The starting design is a nanobody modelled against an iron-sulfur cluster assembly accessory protein from Alphaproteobacteria.

Target sequence: MINLTETASNAIRSSLVEAPDSVQGIRIMVETGGCAGLKYMMALAIEPEAGDAVVEENGFKVFVEENSIPLLKGTKIDFVTSLEESGFTFDNPNAGSKCSCGKSFN

Starting nanobody: QVKLEESGGGLVQAGGSLRLSCAASGSSFPFDKMGWFRQAPGKEREFVADIWISVGETYYADSVKGRFTIYRDNYKNTVYLQMNSLKPEDTAVYYCNAWSLFTQRDYWGQGTQVTVSS

The two are predicted to dock like this:
Amino acid sequence: MINLTETASNAIRSSLVEAPDSVQGIRIMVETGGCAGLKYMMALAIEPEAGDAVVEENGFKVFVEENSIPLLKGTKIDFVTSLEESGFTFDNPNAGSKCSCGKSFN
Amino acid sequence: QVKLEESGGGLVQAGGSLRLSCAASGSSFPFDKMGWFRQAPGKEREFVADIWISVGETYYADSVKGRFTIYRDNYKNTVYLQMNSLKPEDTAVYYCNAWSLFTQRDYWGQGTQVTVSS
């Protein structure tokens, strides 16, 4: 389904330590928008919504919005820090092209 | 570019009320937490209140509990701080703050002055 690197998982776990106890993990979806037409969205989540796929990680859950599953299948999510940028990156085998920001694709 | 724009500050007499607004724009991602800090002359910036957007949980500094209420607009990336029973010691520049899981960054507004006269 979706593959998080150790670095991405650690970043999420760190954020969850400070979040309210009711938060179970993150929700990931693809929305229309961004420079290439589709964009990734991530946010803290209490529970899955109807139709979400539930992925168990070590210490948290990942909810994937139902309509986004085919668009995200096989995506590798990493977290990088560099002098130039820091944040989550998406290596998505389903993407045709993507913007230079790395957070939008078609 | 992410922009947090505060409004609603001003001059008010002790015992009065003000409502601050913070509107977020220029983001292609949601914020997970938004809130307010304040800084009085000669003092360090201090936490006032925040709200975890999707959860709806709110947290307040002890000095403002019972007088201040933070709440959100579900549709507009906007949070409000209702400040009642204002005291001269509430005089400060109030800064909006937002945090996003997606970017792992805090964002800050430019601040709005609140002055409470006795």
């Amino acid at each position: 389904m979706i593959n998080l690197t150790e670095t991405a998982s650690n970043a999420i776990r760190s954020s969850l330590v400070e979040a309210p106890d009711s938060v179970q993990g993150i929700r990931i979806m693809v929305e229309t928008g961004g420079c290439a037409g589709l964009k990734y969205m991530m946010a803290l989540a209490i529970e899955p919504e109807a139709g979400d796929a539930v992925v168990e990680e070590n210490g948290f859950k990942v909810f994937v919005e139902e309509n986004s599953i085919p668009l995200l299948k096989g995506t590798k999510i990493d977290f990088v820090t560099s002098l130039e940028e820091s944040g989550f990156t998406f290596d998505n085998p389903n993407a045709g092209s993507k913007c230079s920001c790395g957070k939008s694709f078609n | 570019q992410v922009k947090l724009e505060e409004s609603g500050g001003g001059l008010v007499q002790a015992g009065g009320s003000l409502r601050l607004s913070c509107a977020a724009s220029g983001s292609s991602f949601p914020f997970d937490k938004m809130g307010w800090f304040r800084q009085a002359p000669g003092k360090e910036r201090e936490f006032v209140a925040d709200i975890w957007i999707s959860v709806g949980e709110t947290y307040y500094a002890d000095s403002v509990k019972g007088r201040f209420t933070i709440y959100r607009d579900n549709y507009k990336n906007t949070v409000y701080l209702q400040m009642n029973s204002l005291k001269p010691e509430d005089t400060a520049v109030y800064y909006c703050n937002a945090w996003s899981l997606f970017t792992q960054r805090d964002y800050w507004g430019q601040g709005t002055q609140v002055t409470v006269s006795s």

Numbering is sequential along each chain, not by an antibody convention. The binder's CDR1 lies along the target strand around M41, and CDR2 covers the target's P20 and L44. CDR3 reaches between the target helix bearing S15 and nonpolar strand residues such as M42, F79 and F90.

All structures and binding outcomes here are computed; none has been measured. Each design makes replacements in the incumbent, the best binder so far.

## Design 1: W99Y

The binder's W99, in CDR3, rests against the target's S15. With W99Y, the nanobody is likely a poorer binder than the incumbent. Tyrosine keeps the contact and adds a hydrogen bond to S15, so tryptophan's broader ring may matter more than a polar partner.

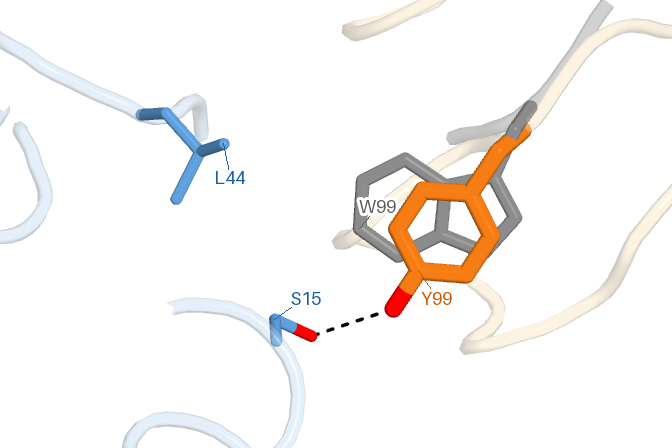
W99Y beside target S15 and L44, with the old side chain gray, the new one orange and target residues blue. These views use one predicted model apiece and draw its polar contacts as dashes; the text counts only contacts that most of the models share.

## Design 2: W52Y, L101Y, Q104M, R105L

The binder's W52 covers target E18, A19, P20 and L44, while L101 nestles among I26, M42, A43 and L44. Its Q104 hydrogen-bonds to target S15 and touches F79, and R105 grazes S86. In silico, affinity declines sharply with these replacements. No reliable pose emerges, and no single replacement can be blamed from this design alone.

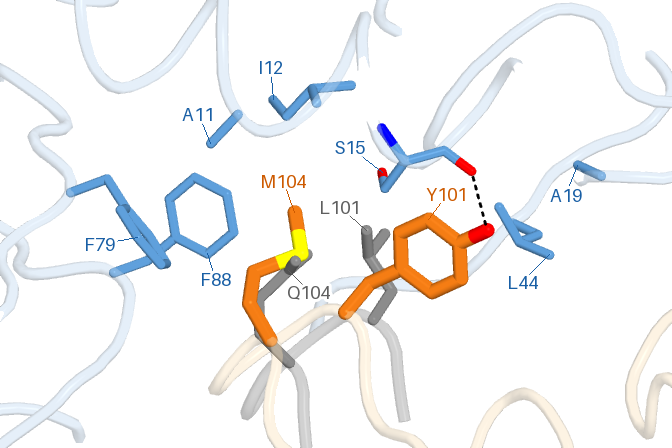
L101Y and Q104M near target S15, L44, F79 and F88.

## Design 3: V55W

The binder's V55, in CDR2, touches target P20 and I46. Predicted binding moves upward with V55W, which becomes the incumbent. Tryptophan also reaches target V23, probably covering this nonpolar patch more fully. Elsewhere, binder W99 gains target L44, and W52 loses E18.

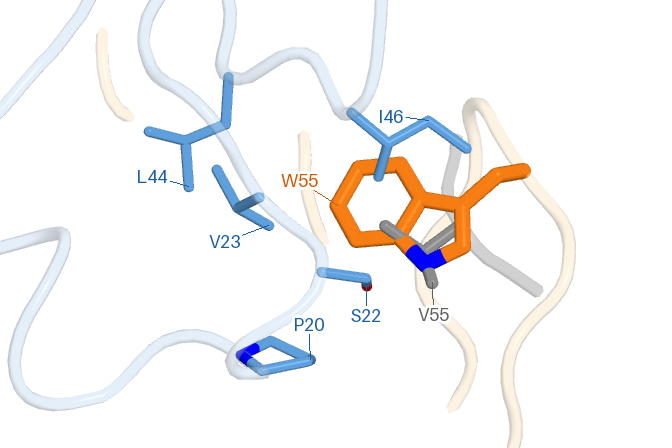
V55W with target P20, V23 and I46.

## Design 4: W55M

The binder's W55 now spans target P20, V23 and I46. By the model's reckoning, W55M is a weaker binder than the incumbent. Methionine trades P20 for L44, and binder D32, Y59 and W99 lose contact with target A43, P20 and L44, respectively. A flexible chain seems a poor substitute for a broad ring.

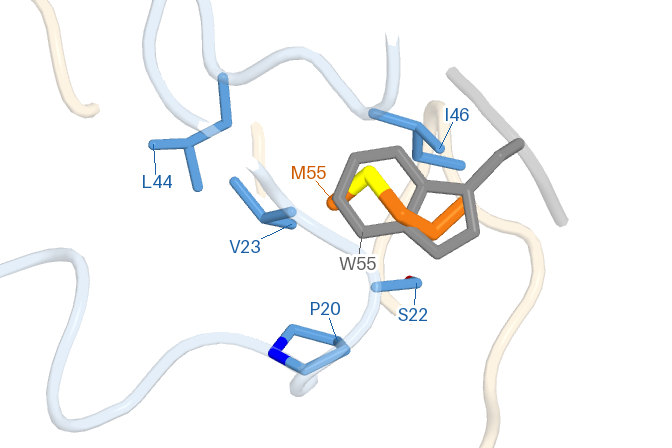
W55M with target P20, V23, L44 and I46.

## Design 5: P30R

The binder's P30, in CDR1, leans on target M41. The binding outlook for P30R is likely neutral, and the incumbent stays. Arginine keeps M41 and forms a salt bridge with target E31, whose benefit may be offset by the cost of shedding water.

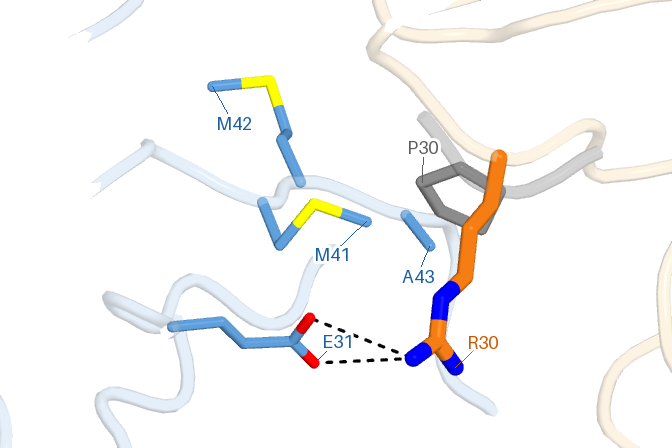
P30R with target E31 and M41.

## Design 6: F29I, D32N, S54G, F102H

The binder's F29 and S54 only brush target M41 and L44, respectively. Its D32 touches target A43 and L44 and hydrogen-bonds to the L44 backbone, while F102 contacts Y40, M42, F90 and K103. These replacements likely give a far poorer binder.

Binder I29 and G54 have no lasting contacts, and N32 loses the hydrogen bond. H102 keeps target F90 and bonds to F88 through the backbone, but loses its other partners. Any of these losses could contribute.

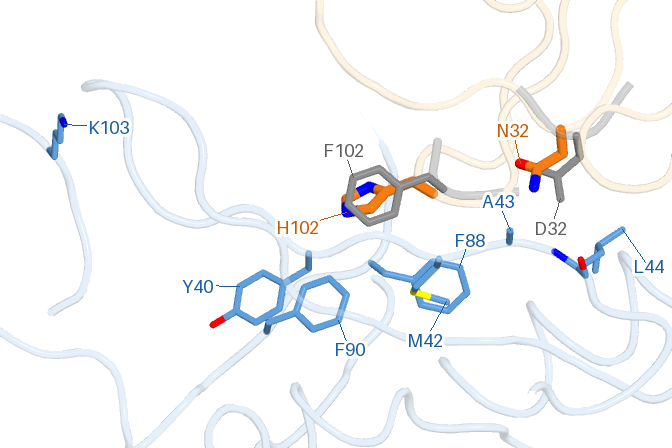
F102H and D32N near target M42, L44, F88 and F90.

## Design 7: P30A, D32N, F102Y, Q104P

The binder's P30 touches target M41, D32 bonds to the L44 backbone, and F102 lies against Y40, M42, F90 and K103. Its Q104 touches target F79 and hydrogen-bonds to S15 and the A11 backbone. Computed affinity falls steeply, and no dependable pose is found. D32N is shared with the previous design, which makes it a suspect without isolating it.

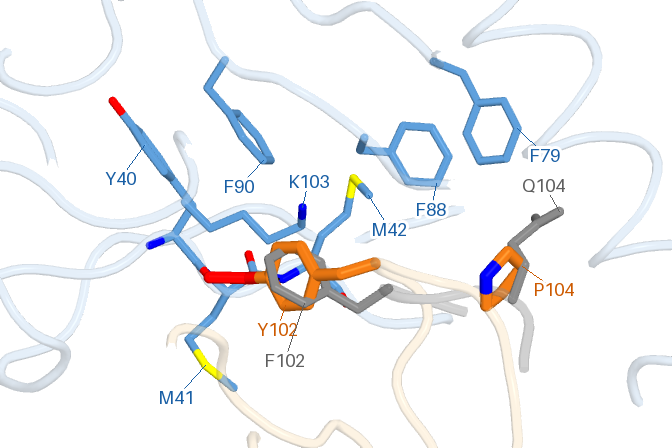
F102Y and Q104P near target M42, F79, F88 and F90.

## Design 8: W55I

The binder's W55 still covers target P20, V23 and I46. With W55I, predicted binding moves far downward. Isoleucine touches the same residues, but the neighboring contacts lost with methionine disappear again. Since valine, methionine and isoleucine all trail tryptophan, the site appears to favor a large, flat surface, although the contacts do not explain why this drop is so large.

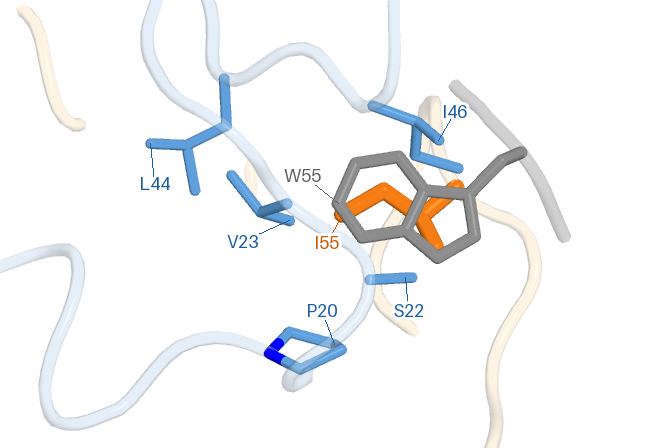
W55I with target P20, V23 and I46.

## Design 9: Q104S

The binder's Q104, in CDR3, hydrogen-bonds to target S15 and the A11 backbone and touches F79. The model rates Q104S a stronger binder, and it becomes the incumbent. Serine retains only F79. A smaller residue may let the loop settle more comfortably, outweighing the lost hydrogen bonds.

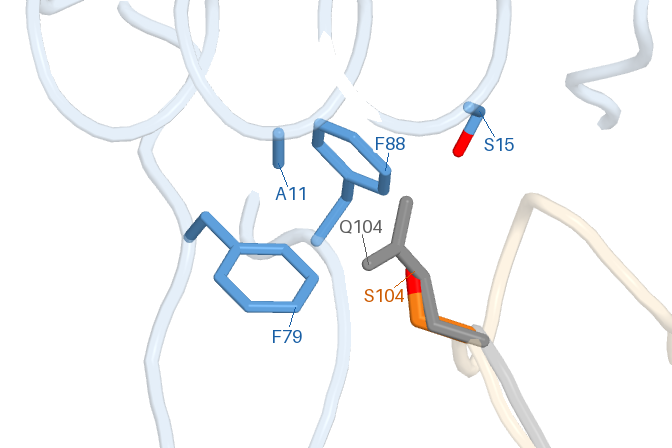
Q104S with target A11, S15, F79 and F88.

## Design 10: W52Y

The binder's W52 lies over target A19, P20 and L44. The outlook for W52Y is likely neutral, so the incumbent stands. Tyrosine keeps only P20, and binder L101 loses target L44. Binder W55 picks up L44 and S28 bonds to the target's K39 backbone, which may compensate.

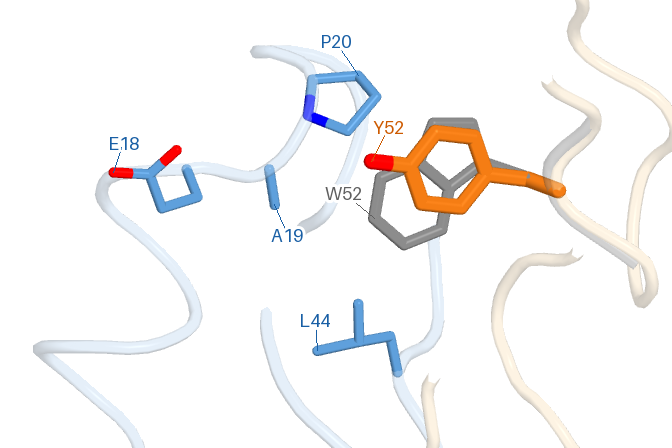
W52Y with target A19, P20 and L44.

## Design 11: P30R, W52Y, Y59K, F102L

The binder's P30 touches target M41, W52 covers A19, P20 and L44, and Y59 meets P20. Its F102 contacts target Y40, F90 and K103 and shares a backbone hydrogen bond with F88. The combination is likely a better binder and becomes the incumbent.

Binder R30 pairs with target E31, Y52 keeps P20, and K59 has no persistent partner. L102 retains all of phenylalanine's partners except Y40, and binder T103 gains a backbone hydrogen bond with target G87. P30R and W52Y each looked neutral alone, so the gain may come from Y59K, F102L or the replacements acting together.

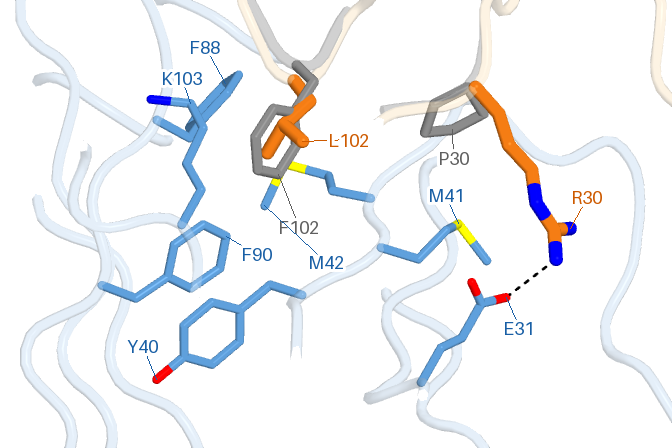
F102L and P30R near target E31, F88, F90 and K103.

## Design 12: T103M

The binder's T103 makes backbone hydrogen bonds with the target loop at S86 and G87. In silico, T103M is on par with the incumbent, which stays. Those bonds disappear, as does the one between binder L102 and target F88. Methionine instead touches the target's K103, and L102 reaches M42, so packing may make up the difference.

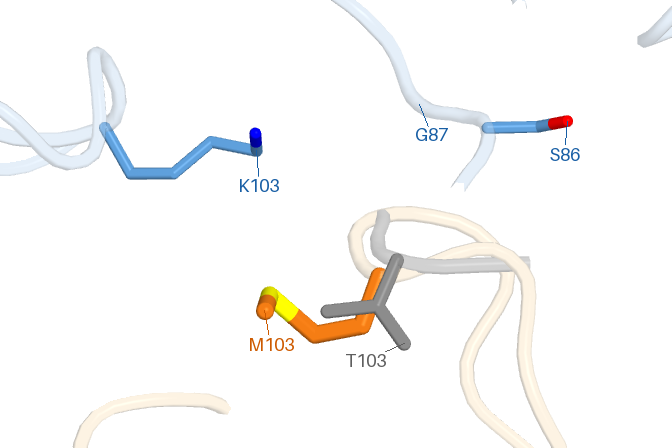
T103M with target S86, G87 and K103.

## Design 13: D32V

The binder's D32 touches target A43 and hydrogen-bonds to the L44 backbone. Predicted binding moves downward with D32V. Valine contacts both residues but has no side-chain oxygen to accept the bond, and binder W99 and L101 lose target L44. Aspartate probably helps position the surrounding loops.

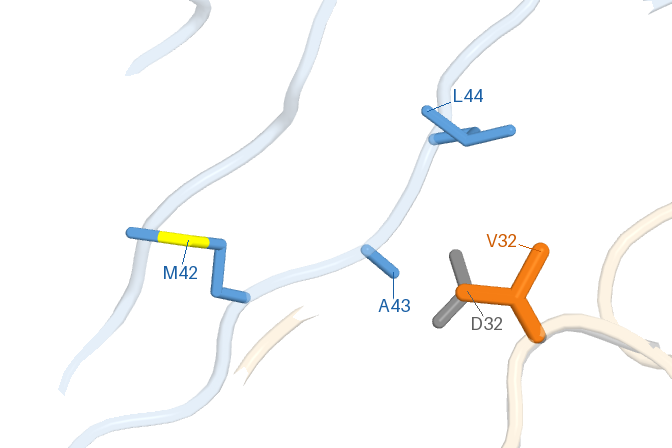
D32V with target M42, A43 and L44.

## Design 14: T103P

The binder's T103 is bonded through its backbone to target S86 and G87. By the model's reckoning, T103P binds more weakly. Proline merely skims them, and the bonds from binder L102 to target F88 and S28 to K39 vanish. Methionine gave up the CDR3 bonds without a predicted penalty, so proline's rigid backbone may be the additional cost.

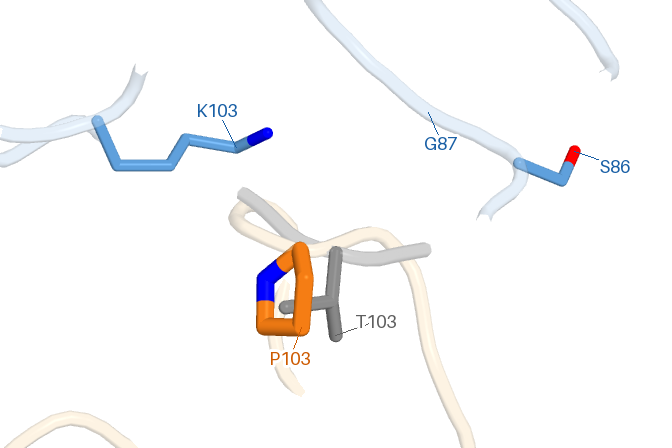
T103P with target S86, G87 and K103.

## Design 15: L101M

The binder's L101 sits among target I26, M42, A43, L44 and F88. The binding outlook for L101M is likely negative. Methionine keeps all but F88, suggesting that branched leucine fits this nonpolar pocket more closely.

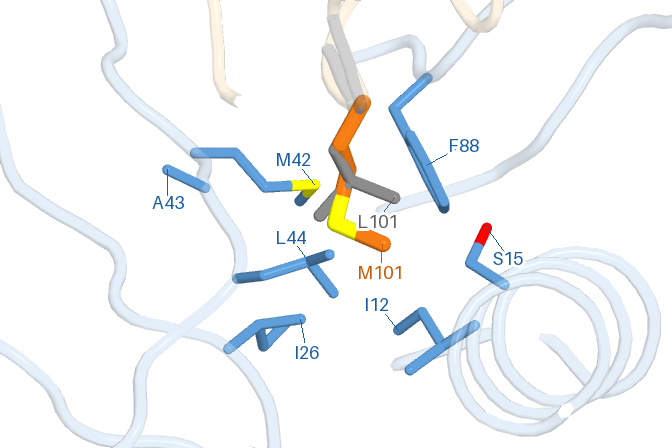
L101M with target I26, M42, L44 and F88.

## Design 16: L101Y

The binder's L101 occupies the same pocket, between target I26, M42 and F88. L101Y is likely a far poorer binder, and it yields no credible pose. A bulky ring with a polar tip probably cannot fit, which could also account for design 2.

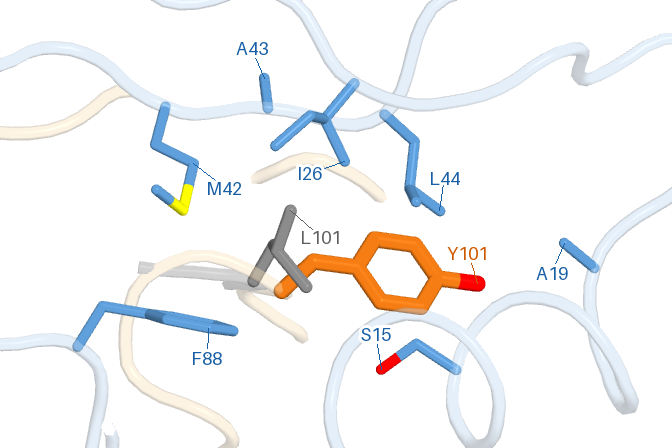
L101Y laid onto the incumbent's pose, among target I26, M42, L44 and F88.

## Design 17: T103Q

The binder's T103 again starts with backbone bonds to target S86 and G87. Computed affinity for T103Q matches the incumbent, which is retained. Glutamine only grazes target S86 and K103, while binder L102 trades its F88 bond for contact with M42. As with methionine, the loop seems able to adjust.

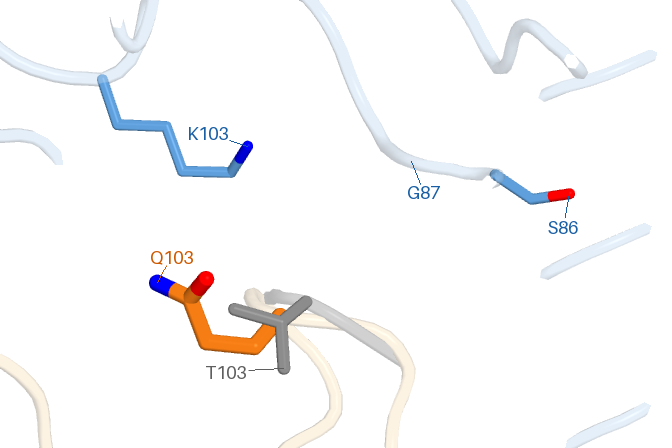
T103Q with target S86, G87 and K103.

## Design 18: R105K

The binder's R105 hydrogen-bonds to the target's S82 backbone and touches S86. R105K leaves predicted binding about unchanged and is not carried forward. Lysine holds no stable contact, so arginine's interactions probably add little.

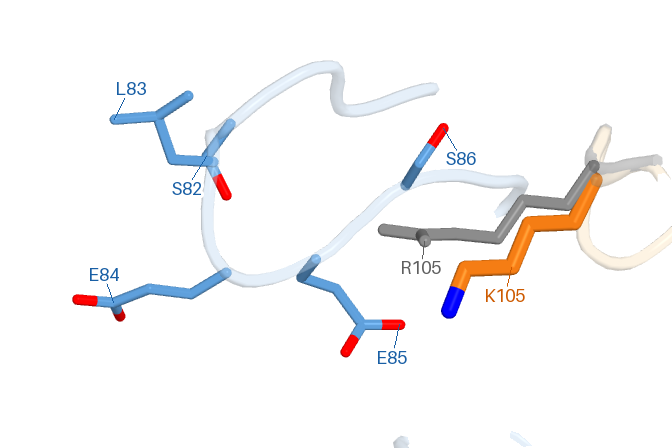
R105K beside the target loop from S82 to S86.

## What the target favors

The best design overall is design 11, which carries P30R, W52Y, V55W, Y59K, F102L and Q104S. It has a confidently modelled interface and is predicted to bind far better than the start.

Final nanobody: QVKLEESGGGLVQAGGSLRLSCAASGSSFRFDKMGWFRQAPGKEREFVADIYISWGETKYADSVKGRFTIYRDNYKNTVYLQMNSLKPEDTAVYYCNAWSLLTSRDYWGQGTQVTVSS

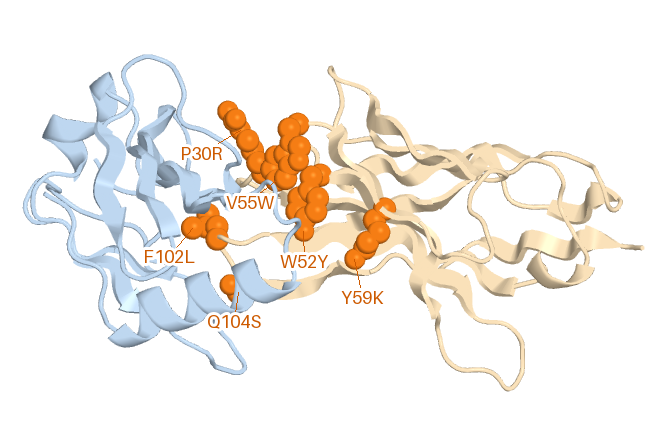
The final complex, with the target pale blue, the binder pale orange and side chains that differ from the start as orange spheres.

The predictions favor well-fitted nonpolar side chains around the target's L44. Binder position 101 prefers leucine in the pocket formed by target I26, M42, A43, L44 and F88. Tryptophan is favored at 55, over target V23 and I46, and at 99, beside S15. Aspartate at 32 supplies a hydrogen bond to the target's L44 backbone, and a small serine suits 104, next to F79. Leucine at 102 fits against target F90, though its own contribution is not isolated.

Binder positions 30, 52, 103 and 105 appear more tolerant, and an added salt bridge or hydrogen bond does not by itself improve predicted binding. The predictions argue against smaller side chains at 55 or 99, methionine and especially tyrosine at 101, valine at 32, and proline at 103.